Biochemist: A loop tryptophan sits among histidines and arginines at this site on a DinB superfamily protein from Cryptosporangium.

The target sequence is: MTDRRTPFIVGDESATLLAFLAYLRQAIIRKIEDLSESEARRSVVPSGTSLAGLVKHLTVAERYWFRHVWAGDPGVEWDRHSWDVADDVTVDQLIDDYREAWKESDRLIEAAPDLDAPCAEEYRSHRLSLRWVLVHMIEETSRHAGHADITRELIDGSTGR

The starting minibinder, 85 residues long, is: GAYNKEKLDKLAEKLEKAVKEVKELVKNAPKDVLRVALEKLIKAKDEYENEYYAQGGFAFVADYTFDNLLSNFDTAYEKIMEKLQ

The two are predicted to dock like this:
Amino acid sequence: MTDRRTPFIVGDESATLLAFLAYLRQAIIRKIEDLSESEARRSVVPSGTSLAGLVKHLTVAERYWFRHVWAGDPGVEWDRHSWDVADDVTVDQLIDDYREAWKESDRLIEAAPDLDAPCAEEYRSHRLSLRWVLVHMIEETSRHAGHADITRELIDGSTGR
Amino acid sequence: GAYNKEKLDKLAEKLEKAVKEVKELVKNAPKDVLRVALEKLIKAKDEYENEYYAQGGFAFVADYTFDNLLSNFDTAYEKIMEKLQ
Repeated sequence: MTDRRTPFIVGDESATLLAFLAYLRQAIIRKIEDLSESEARRSVVPSGTSLAGLVKHLTVAERYWFRHVWAGDPGVEWDRHSWDVADDVTVDQLIDDYREAWKESDRLIEAAPDLDAPCAEEYRSHRLSLRWVLVHMIEETSRHAGHADITRELIDGSTGR
Repeated sequence: GAYNKEKLDKLAEKLEKAVKEVKELVKNAPKDVLRVALEKLIKAKDEYENEYYAQGGFAFVADYTFDNLLSNFDTAYEKIMEKLQ
């Protein structure tokens, strides 16, 4: 049974930030994993965003920030279609791909010498730190967890984390 | 302005192409070719940026697309300006 509470960790900053990110990633999965394919693609806003698109977007963001910006992998570029889910991609495939991105991110973060280490790539002409990327991904994932909460409640009335 | 994804996508594609062209040309192209590429790059960036803000800017869920495209523009612009002195 996955712990649904906010992580209570004392000490190491890196472990604390990783625990918060992991907690938020799981919150995202809980909002989509038991939806039908049509429910997952349902939009409740004019922009057309859906829970399926949101999970893809976070997967793309994980890879962009950790593999590209932090680690410098030139094979990873920002996908400006990050919200666009192909018709034949299933909820299970979105979840599996998101989880694979978590493993990639965590490996890179755990291998880093410290959180002050500079990213391999600049973003908007700024050489950001790993700390910045971690905090930003917590911010990004948390903001979208809030979007997922509202979207799921509008779909079927389900609430909770 | 109202959200028009198709229009933004077309302008984004134009900017992406201009950025890629500059990245290749700065390797070996003569300066007169680079000046033409610079003009195309700036025009593509201005058209995309102007349309982005005309449609409301920060109201978009896809903020990373705008920031990423302008970051790639900044990199290409710095490289081509270095070659043109």

Structural biologist: That is the target's Trp78, which meets the binder's third helix, while the first helix faces target Arg80 and Asp84. Every structure and outcome here is a computed view of the interface, with no measurement behind it.

Biochemist: How does predicted binding shift, if at all, with lysine in place of the binder's Ala12 and arginine in place of Glu13?

Structural biologist: Sharply downward, so the start remains our working design. Both original first-helix residues lie by target Arg80, which might repel the added positive charges, but no reliable complex emerges to show it.

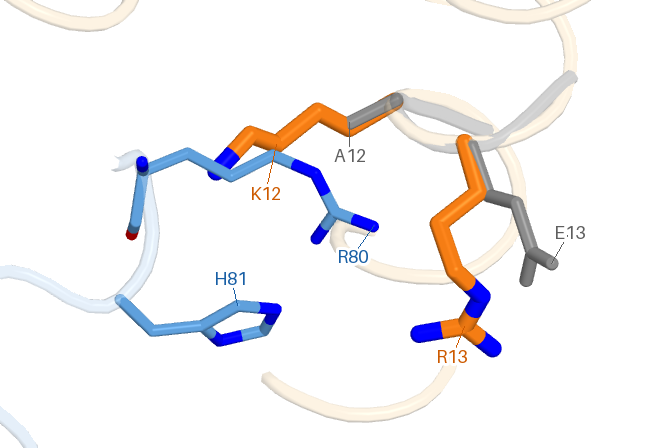
Lysine in place of Ala12 and arginine in place of Glu13, overlaid on the earlier pose, with old side chains gray, new ones orange, and target Arg80 and His81 blue. In every panel, a dashed line is a polar contact in that particular model; some don't hold up in repeat predictions, and the text doesn't count them.

Biochemist: Could glutamate in place of the binder's Tyr64 cost it some predicted grip?

Structural biologist: No, the modelled grip tightens greatly, and this becomes the working design. The third-helix tyrosine rests against target Trp65 and Trp78 and hydrogen-bonds to His136 and Glu140. Glutamate instead hydrogen-bonds to target His57. I infer that a carboxylate with this reach suits the histidine-rich patch, despite the target's negative Glu140 nearby.

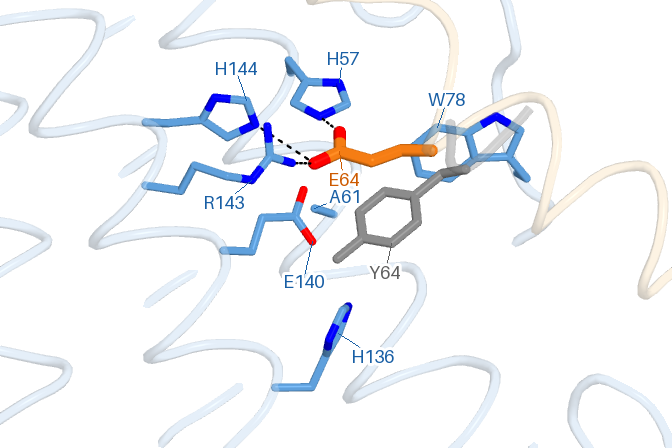
Glutamate in place of binder Tyr64, with target His57, His136 and Glu140.

Biochemist: Do phenylalanine in place of Lys5, asparagine in place of Glu16, arginine in place of Glu64 and serine in place of Thr65 improve predicted binding?

Structural biologist: No, a large regression is predicted, with no dependable pose. The changes remove the charges that pair with target Asp84 and Arg80 and reverse the one facing His57. Any of these could matter.

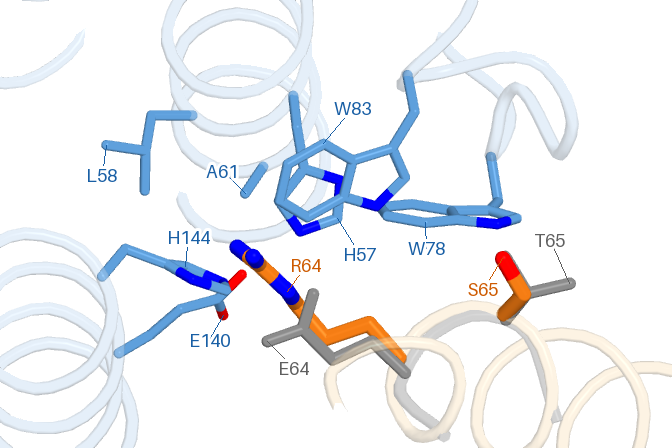
Arginine in place of Glu64 and serine in place of Thr65, overlaid on the earlier pose, with target His57 and Trp78.

Biochemist: Is the binder predicted to be stronger with tyrosine in place of each of Lys5, Glu13 and Glu64, and glycine in place of Asn68?

Structural biologist: No, far weaker in the prediction, and its placement is uncertain. Tyrosine undoes the favorable change at binder position 64. Glycine removes a side chain touching target Tyr64, Trp78 and Tyr123, and may also destabilize the helix.

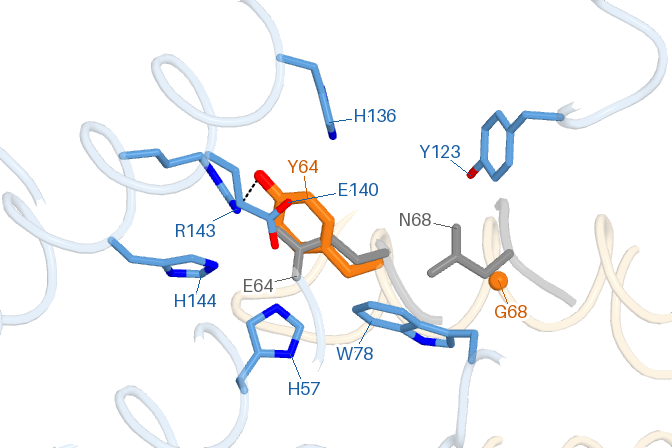
Tyrosine in place of Glu64 and glycine in place of Asn68, with target His57, Trp78 and Tyr123.

Biochemist: With leucine in place of Asp74, does the modelled binder hold on any differently?

Structural biologist: Yes, it is predicted to lose hold. This third-helix aspartate forms a salt bridge with target Arg124. Leucine still touches the arginine but cannot pair with its charge, and binder Leu70 loses contact with it too.

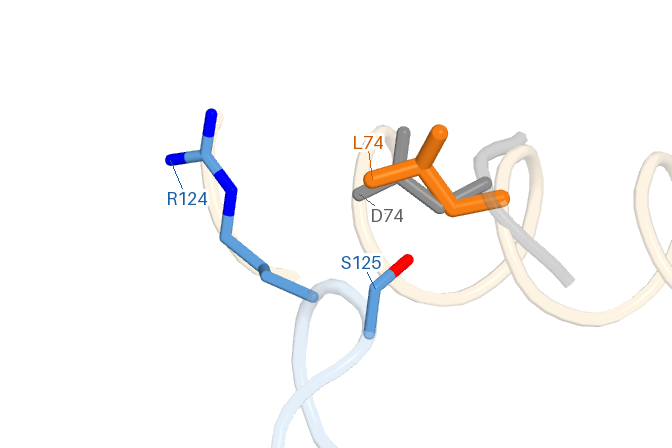
Leucine in place of Asp74, with target Arg124 and Ser125.

Biochemist: If aspartate in place of Ala12 and tryptophan in place of Phe60 were the only differences, would predicted binding remain the same?

Structural biologist: No, it is expected to increase, and both enter the working design. Asp12 turns a glancing contact with target Arg80 into a salt bridge. In the binder's loop, Trp60 keeps phenylalanine's contacts with target Thr49 and His147, leaves Val45, and reaches Trp83 and His144. The broader ring, the charge pair or both could be responsible.

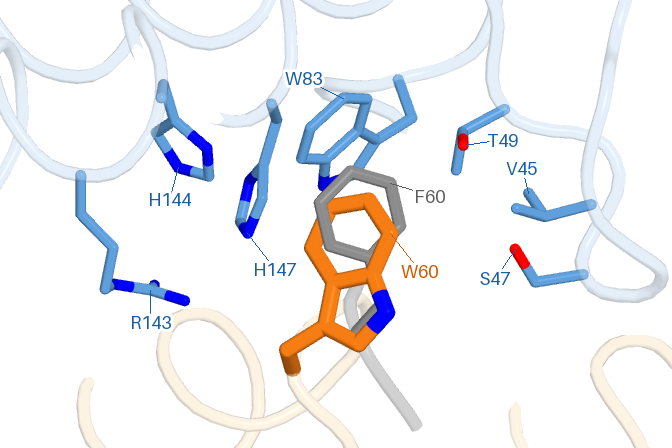
Tryptophan in place of Phe60, with target Thr49, Trp83, His144 and His147.

Biochemist: How does computed binding shift with tyrosine in place of Asn68 and phenylalanine in place of Leu70?

Structural biologist: The prediction falls steeply. Tyr68 stays against target Tyr64 and Trp78 but lacks asparagine's hydrogen bond to Tyr123, while Phe70 still meets target Arg124. Binder Thr65 and Asp74 lose packing, suggesting that the bulky rings unseat the helix, even though Asp67 gains contacts.

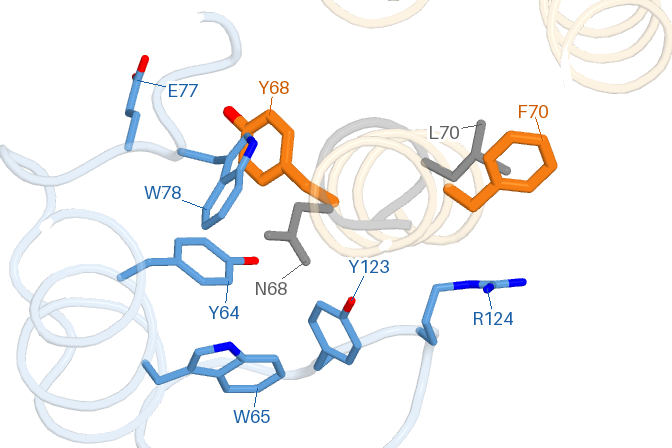
Tyrosine in place of Asn68 and phenylalanine in place of Leu70, with target Tyr64, Trp78 and Arg124.

Biochemist: Could glutamate in place of Asp67 loosen the modelled grip?

Structural biologist: No, the predicted grip stays about as before, and the change is not kept. Aspartate only grazes target Tyr123 and Arg124, whereas the longer glutamate forms a salt bridge with Arg124. Binder Glu64 also gains contacts with target Arg143 and His144, so added contacts need not bring a benefit.

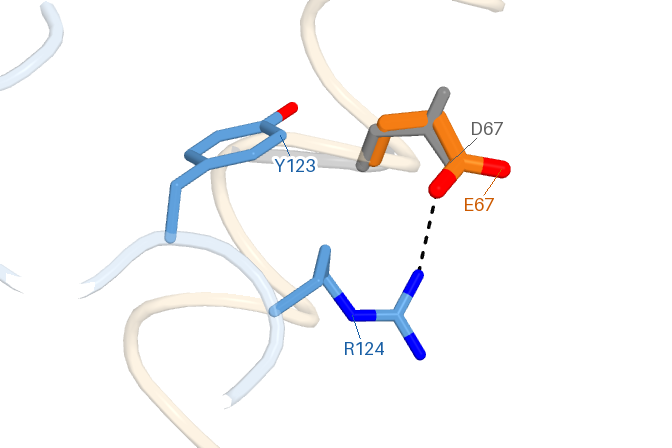
Glutamate in place of Asp67, with target Tyr123 and Arg124.

Biochemist: Is predicted binding improved by isoleucine in place of Lys5, tyrosine in place of Asp9, glutamate in place of Asp63 and asparagine in place of Glu64?

Structural biologist: No, it regresses greatly in the prediction. Ile5 loses the salt bridge to target Asp84, and Asn64 still hydrogen-bonds to target His57 but has no charge. Those losses may outweigh Tyr9's new hydrogen bond to target Asp84 and Glu63's salt bridge to target Arg143.

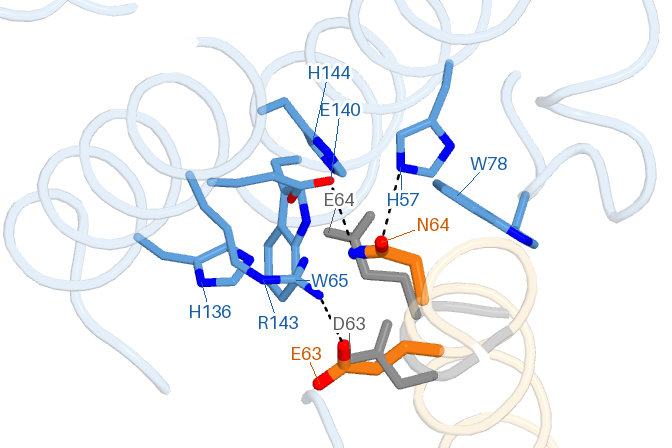
Asparagine in place of Glu64 and glutamate in place of Asp63, with target His57, Glu140 and Arg143.

Biochemist: With glutamine in place of Trp60 and serine in place of Val61, is the binder computed to be stronger than the working design?

Structural biologist: No, it is predicted to be weaker. Glutamine keeps none of tryptophan's contacts. Ser61 makes a backbone hydrogen bond to target Arg143 instead of Trp83 and loses valine's contact with Ser47 and Thr49. The binder's loop seems to need nonpolar bulk.

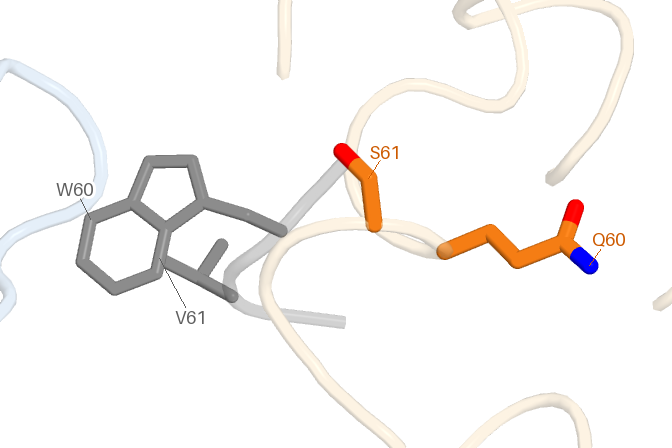
Glutamine in place of Trp60 and serine in place of Val61, with the old binder overlaid on the new pose.

Biochemist: If we put glutamine in place of Glu13 and threonine in place of Leu70, does the predicted hold differ?

Structural biologist: Yes, the modelled hold weakens. Gln13 lies against target Arg80 as glutamate does, but the shorter Thr70 leaves target Arg124, and binder Asp74 loses its salt bridge there. That points toward position 70 without isolating it.

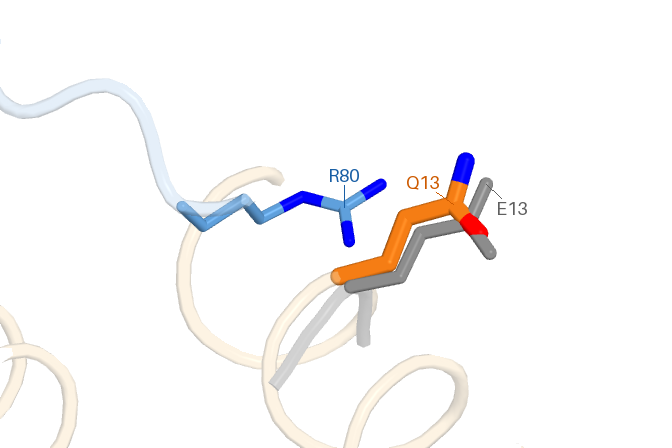
Glutamine in place of Glu13, with target Arg80.

Biochemist: Would computed binding stay the same with alanine in place of Asp12, glutamate in place of Asp67, isoleucine in place of Asn68 and lysine in place of Glu78?

Structural biologist: No, it is predicted to increase, and all four join the working design. Ile68 sets a nonpolar side chain against asparagine's aromatic partners, target Tyr64, Trp78 and Tyr123. Glu67 pairs with target Arg124, and Lys78, further along the third helix, replaces a like-charge encounter with target Glu122 by a salt bridge. Ala12 gives up its bridge to target Arg80, but binder Asp9 gains one. No single change can take the credit.

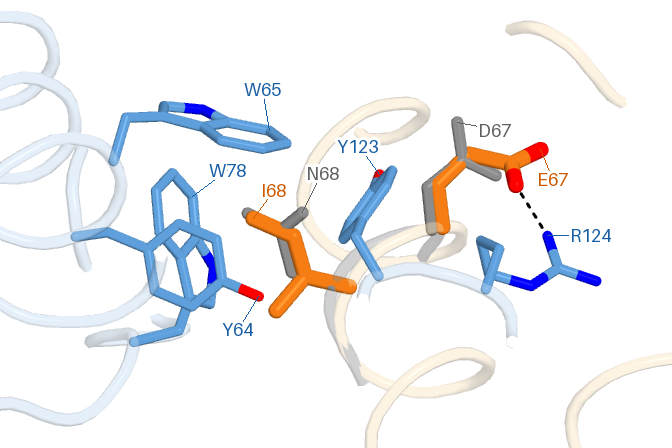
Isoleucine in place of Asn68 and glutamate in place of Asp67, with target Tyr64, Trp78, Tyr123 and Arg124.

Biochemist: Which way, if any, does predicted binding move with aspartate in place of Glu64 and alanine in place of Ser71?

Structural biologist: Far downward in the model. Asp64 keeps the hydrogen bond to target His57 and pairs with Arg143, but loses the bond to Trp65. Ala71 lacks the hydroxyl that bonds to the backbone of target Arg124, and binder Glu67 and Leu70 also let go of that arginine. Shorter reach and the missing hydroxyl are both plausible causes.

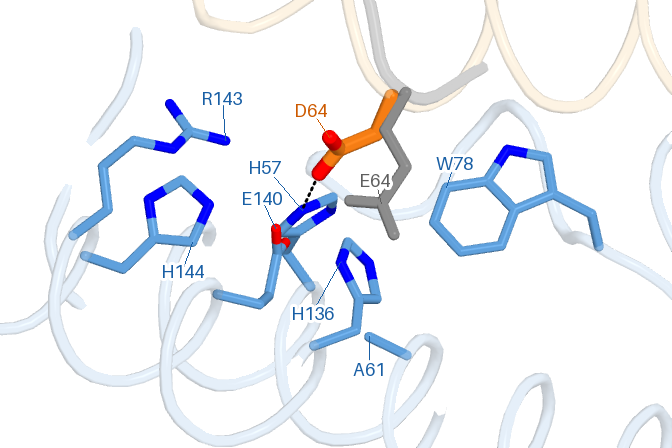
Aspartate in place of Glu64, with target His57, Trp78 and Arg143.

Biochemist: Could leucine in place of Ala12, tyrosine in place of Glu13, glutamate in place of Ile68 and valine in place of Leu70 cost any computed grip?

Structural biologist: Yes, the predicted grip loosens greatly, leaving no trustworthy arrangement to inspect. Glu68 would bring charge to the aromatic patch that isoleucine occupies, and the larger first-helix residues might crowd target Arg80.

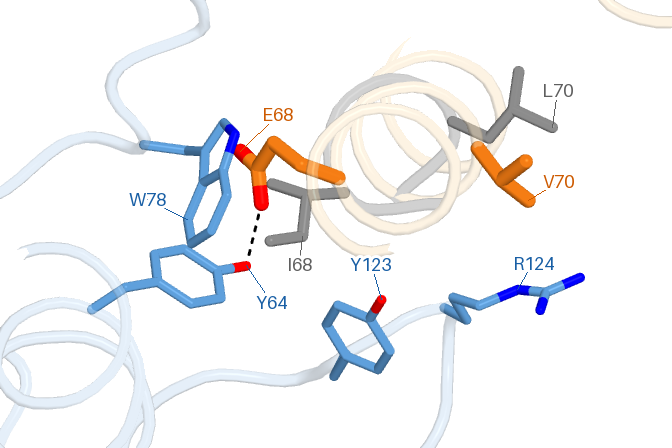
Glutamate in place of Ile68 and valine in place of Leu70, with target Trp78, Tyr123 and Arg124.

Biochemist: Do tyrosine in place of Ala12, alanine in place of Ile68, glutamine in place of Leu70 and glutamate in place of Ser71 amount to a predicted improvement?

Structural biologist: No, a major computed regression, with no convincing pose. The three original third-helix residues cover target Tyr123 and Arg124 between them, so replacing them together probably spoils that fit.

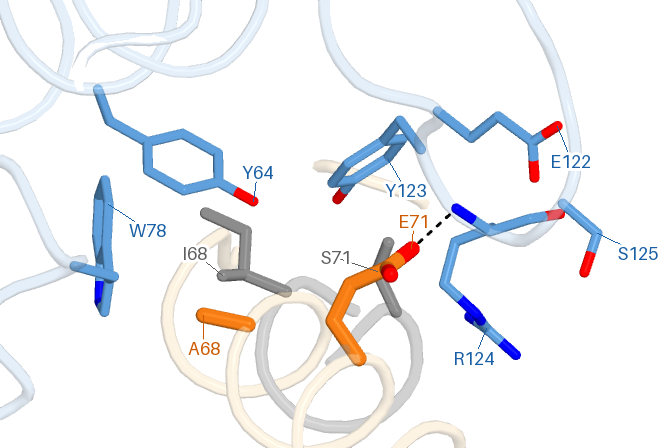
Glutamate in place of Ser71 and alanine in place of Ile68, with target Tyr123 and Arg124.

Biochemist: Is modelled binding stronger with glutamate in place of Ala2, aspartate in place of Asn4, glutamine in place of Thr65 and methionine in place of Leu69?

Structural biologist: No, it is predicted to be roughly equivalent, so the working design stands. Binder positions 2, 4 and 69 have no lasting target contact before or after. Gln65 preserves threonine's hydrogen bond to target Trp78 and its contact with Arg80.

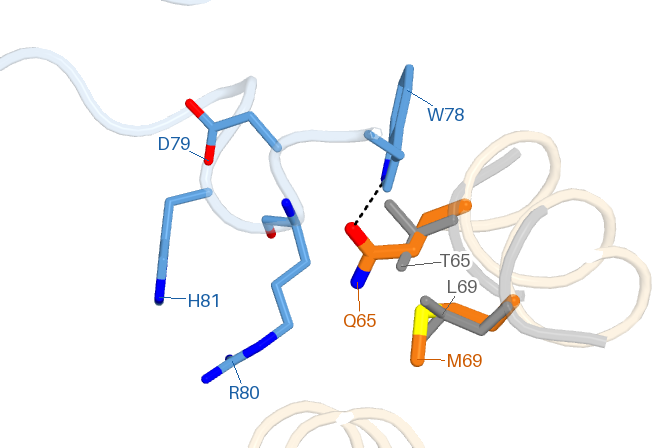
Glutamine in place of Thr65 and methionine in place of Leu69, with target Trp78 and Arg80.

Biochemist: With tyrosine in place of both Glu16 and Asp74, is the expected hold any different?

Structural biologist: Yes, the binder is predicted to lose hold. Tyr16 hydrogen-bonds to target Glu77 and still touches Arg80, while Tyr74 only brushes target Ser125. The acids' salt bridges to target Arg80 and Arg124 disappear, which likely explains the decline.

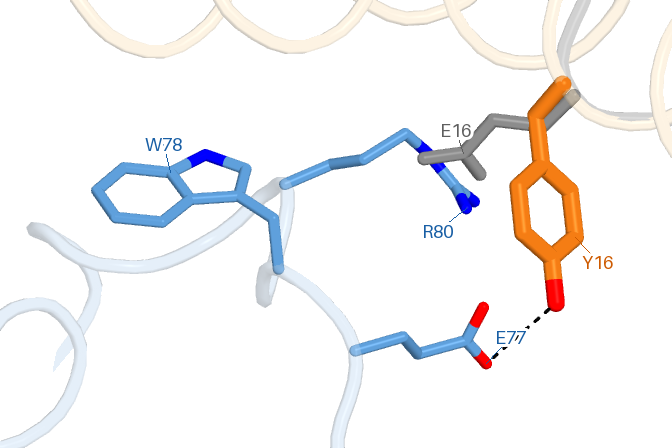
Tyrosine in place of Glu16, with target Glu77 and Arg80.

Biochemist: If glycine in place of Phe58 were the only difference, would predicted binding remain the same?

Structural biologist: Yes, about the same in the model, and phenylalanine stays. Neither residue at this loop position makes a persistent contact with the target.

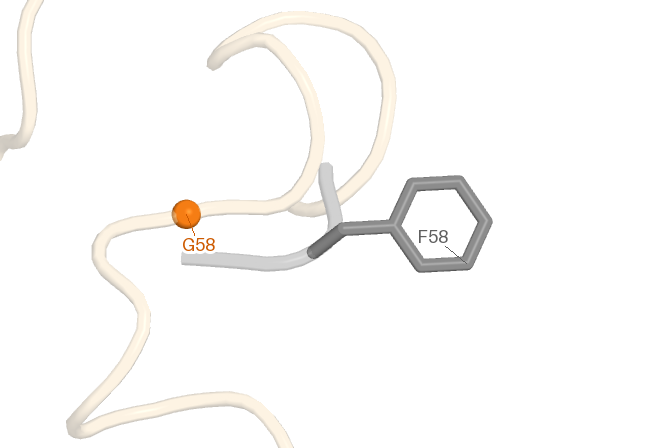
Glycine in place of Phe58, with the old binder overlaid on the new pose.

Biochemist: Which design comes out best overall?

Structural biologist: The one that differs from the start by Trp60, Glu64, Glu67, Ile68 and Lys78. It is predicted to bind far better, with a confidently modelled interface.

Its sequence is: GAYNKEKLDKLAEKLEKAVKEVKELVKNAPKDVLRVALEKLIKAKDEYENEYYAQGGFAWVADETFEILLSNFDTAYKKIMEKLQ

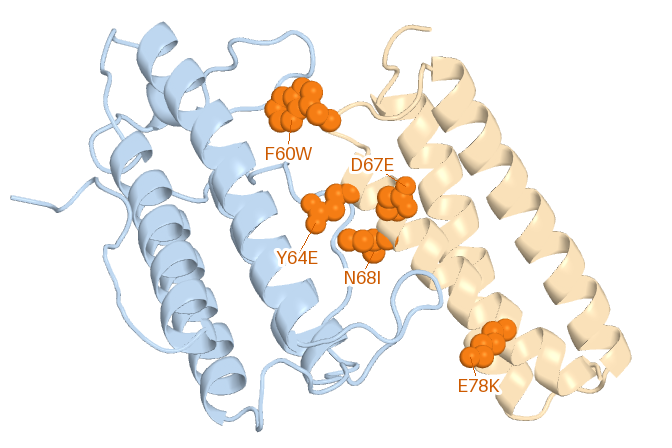
The whole final complex, with the target pale blue, the binder pale orange, and side chains that differ from the start as orange spheres.

Biochemist: So what does this target want from a binder?

Structural biologist: The predictions most clearly favor glutamate at binder position 64, reaching target His57 and Trp65. They also favor nonpolar bulk, with Trp60 and Val61 around target Thr49 and Trp83, and Ile68 against the aromatic patch, though those positions only change alongside others. At binder position 65, either threonine or glutamine supplies the hydrogen bond to target Trp78.

Around target Arg124, they favor acids at binder positions 67 and especially 74, leucine at 70 and serine at 71. Complementary charges complete the interface: binder Asp9 and Glu16 for target Arg80, Lys5 for target Asp84, and Lys78 for target Glu122.

They disfavor removing those charges from positions 5, 16 or 74, replacing Glu64 or Leu70, and making the loop pair polar. Designs with a tiny, charged or aromatic residue at 68, or a large one at 12, also fare poorly, although accompanying changes may share the blame.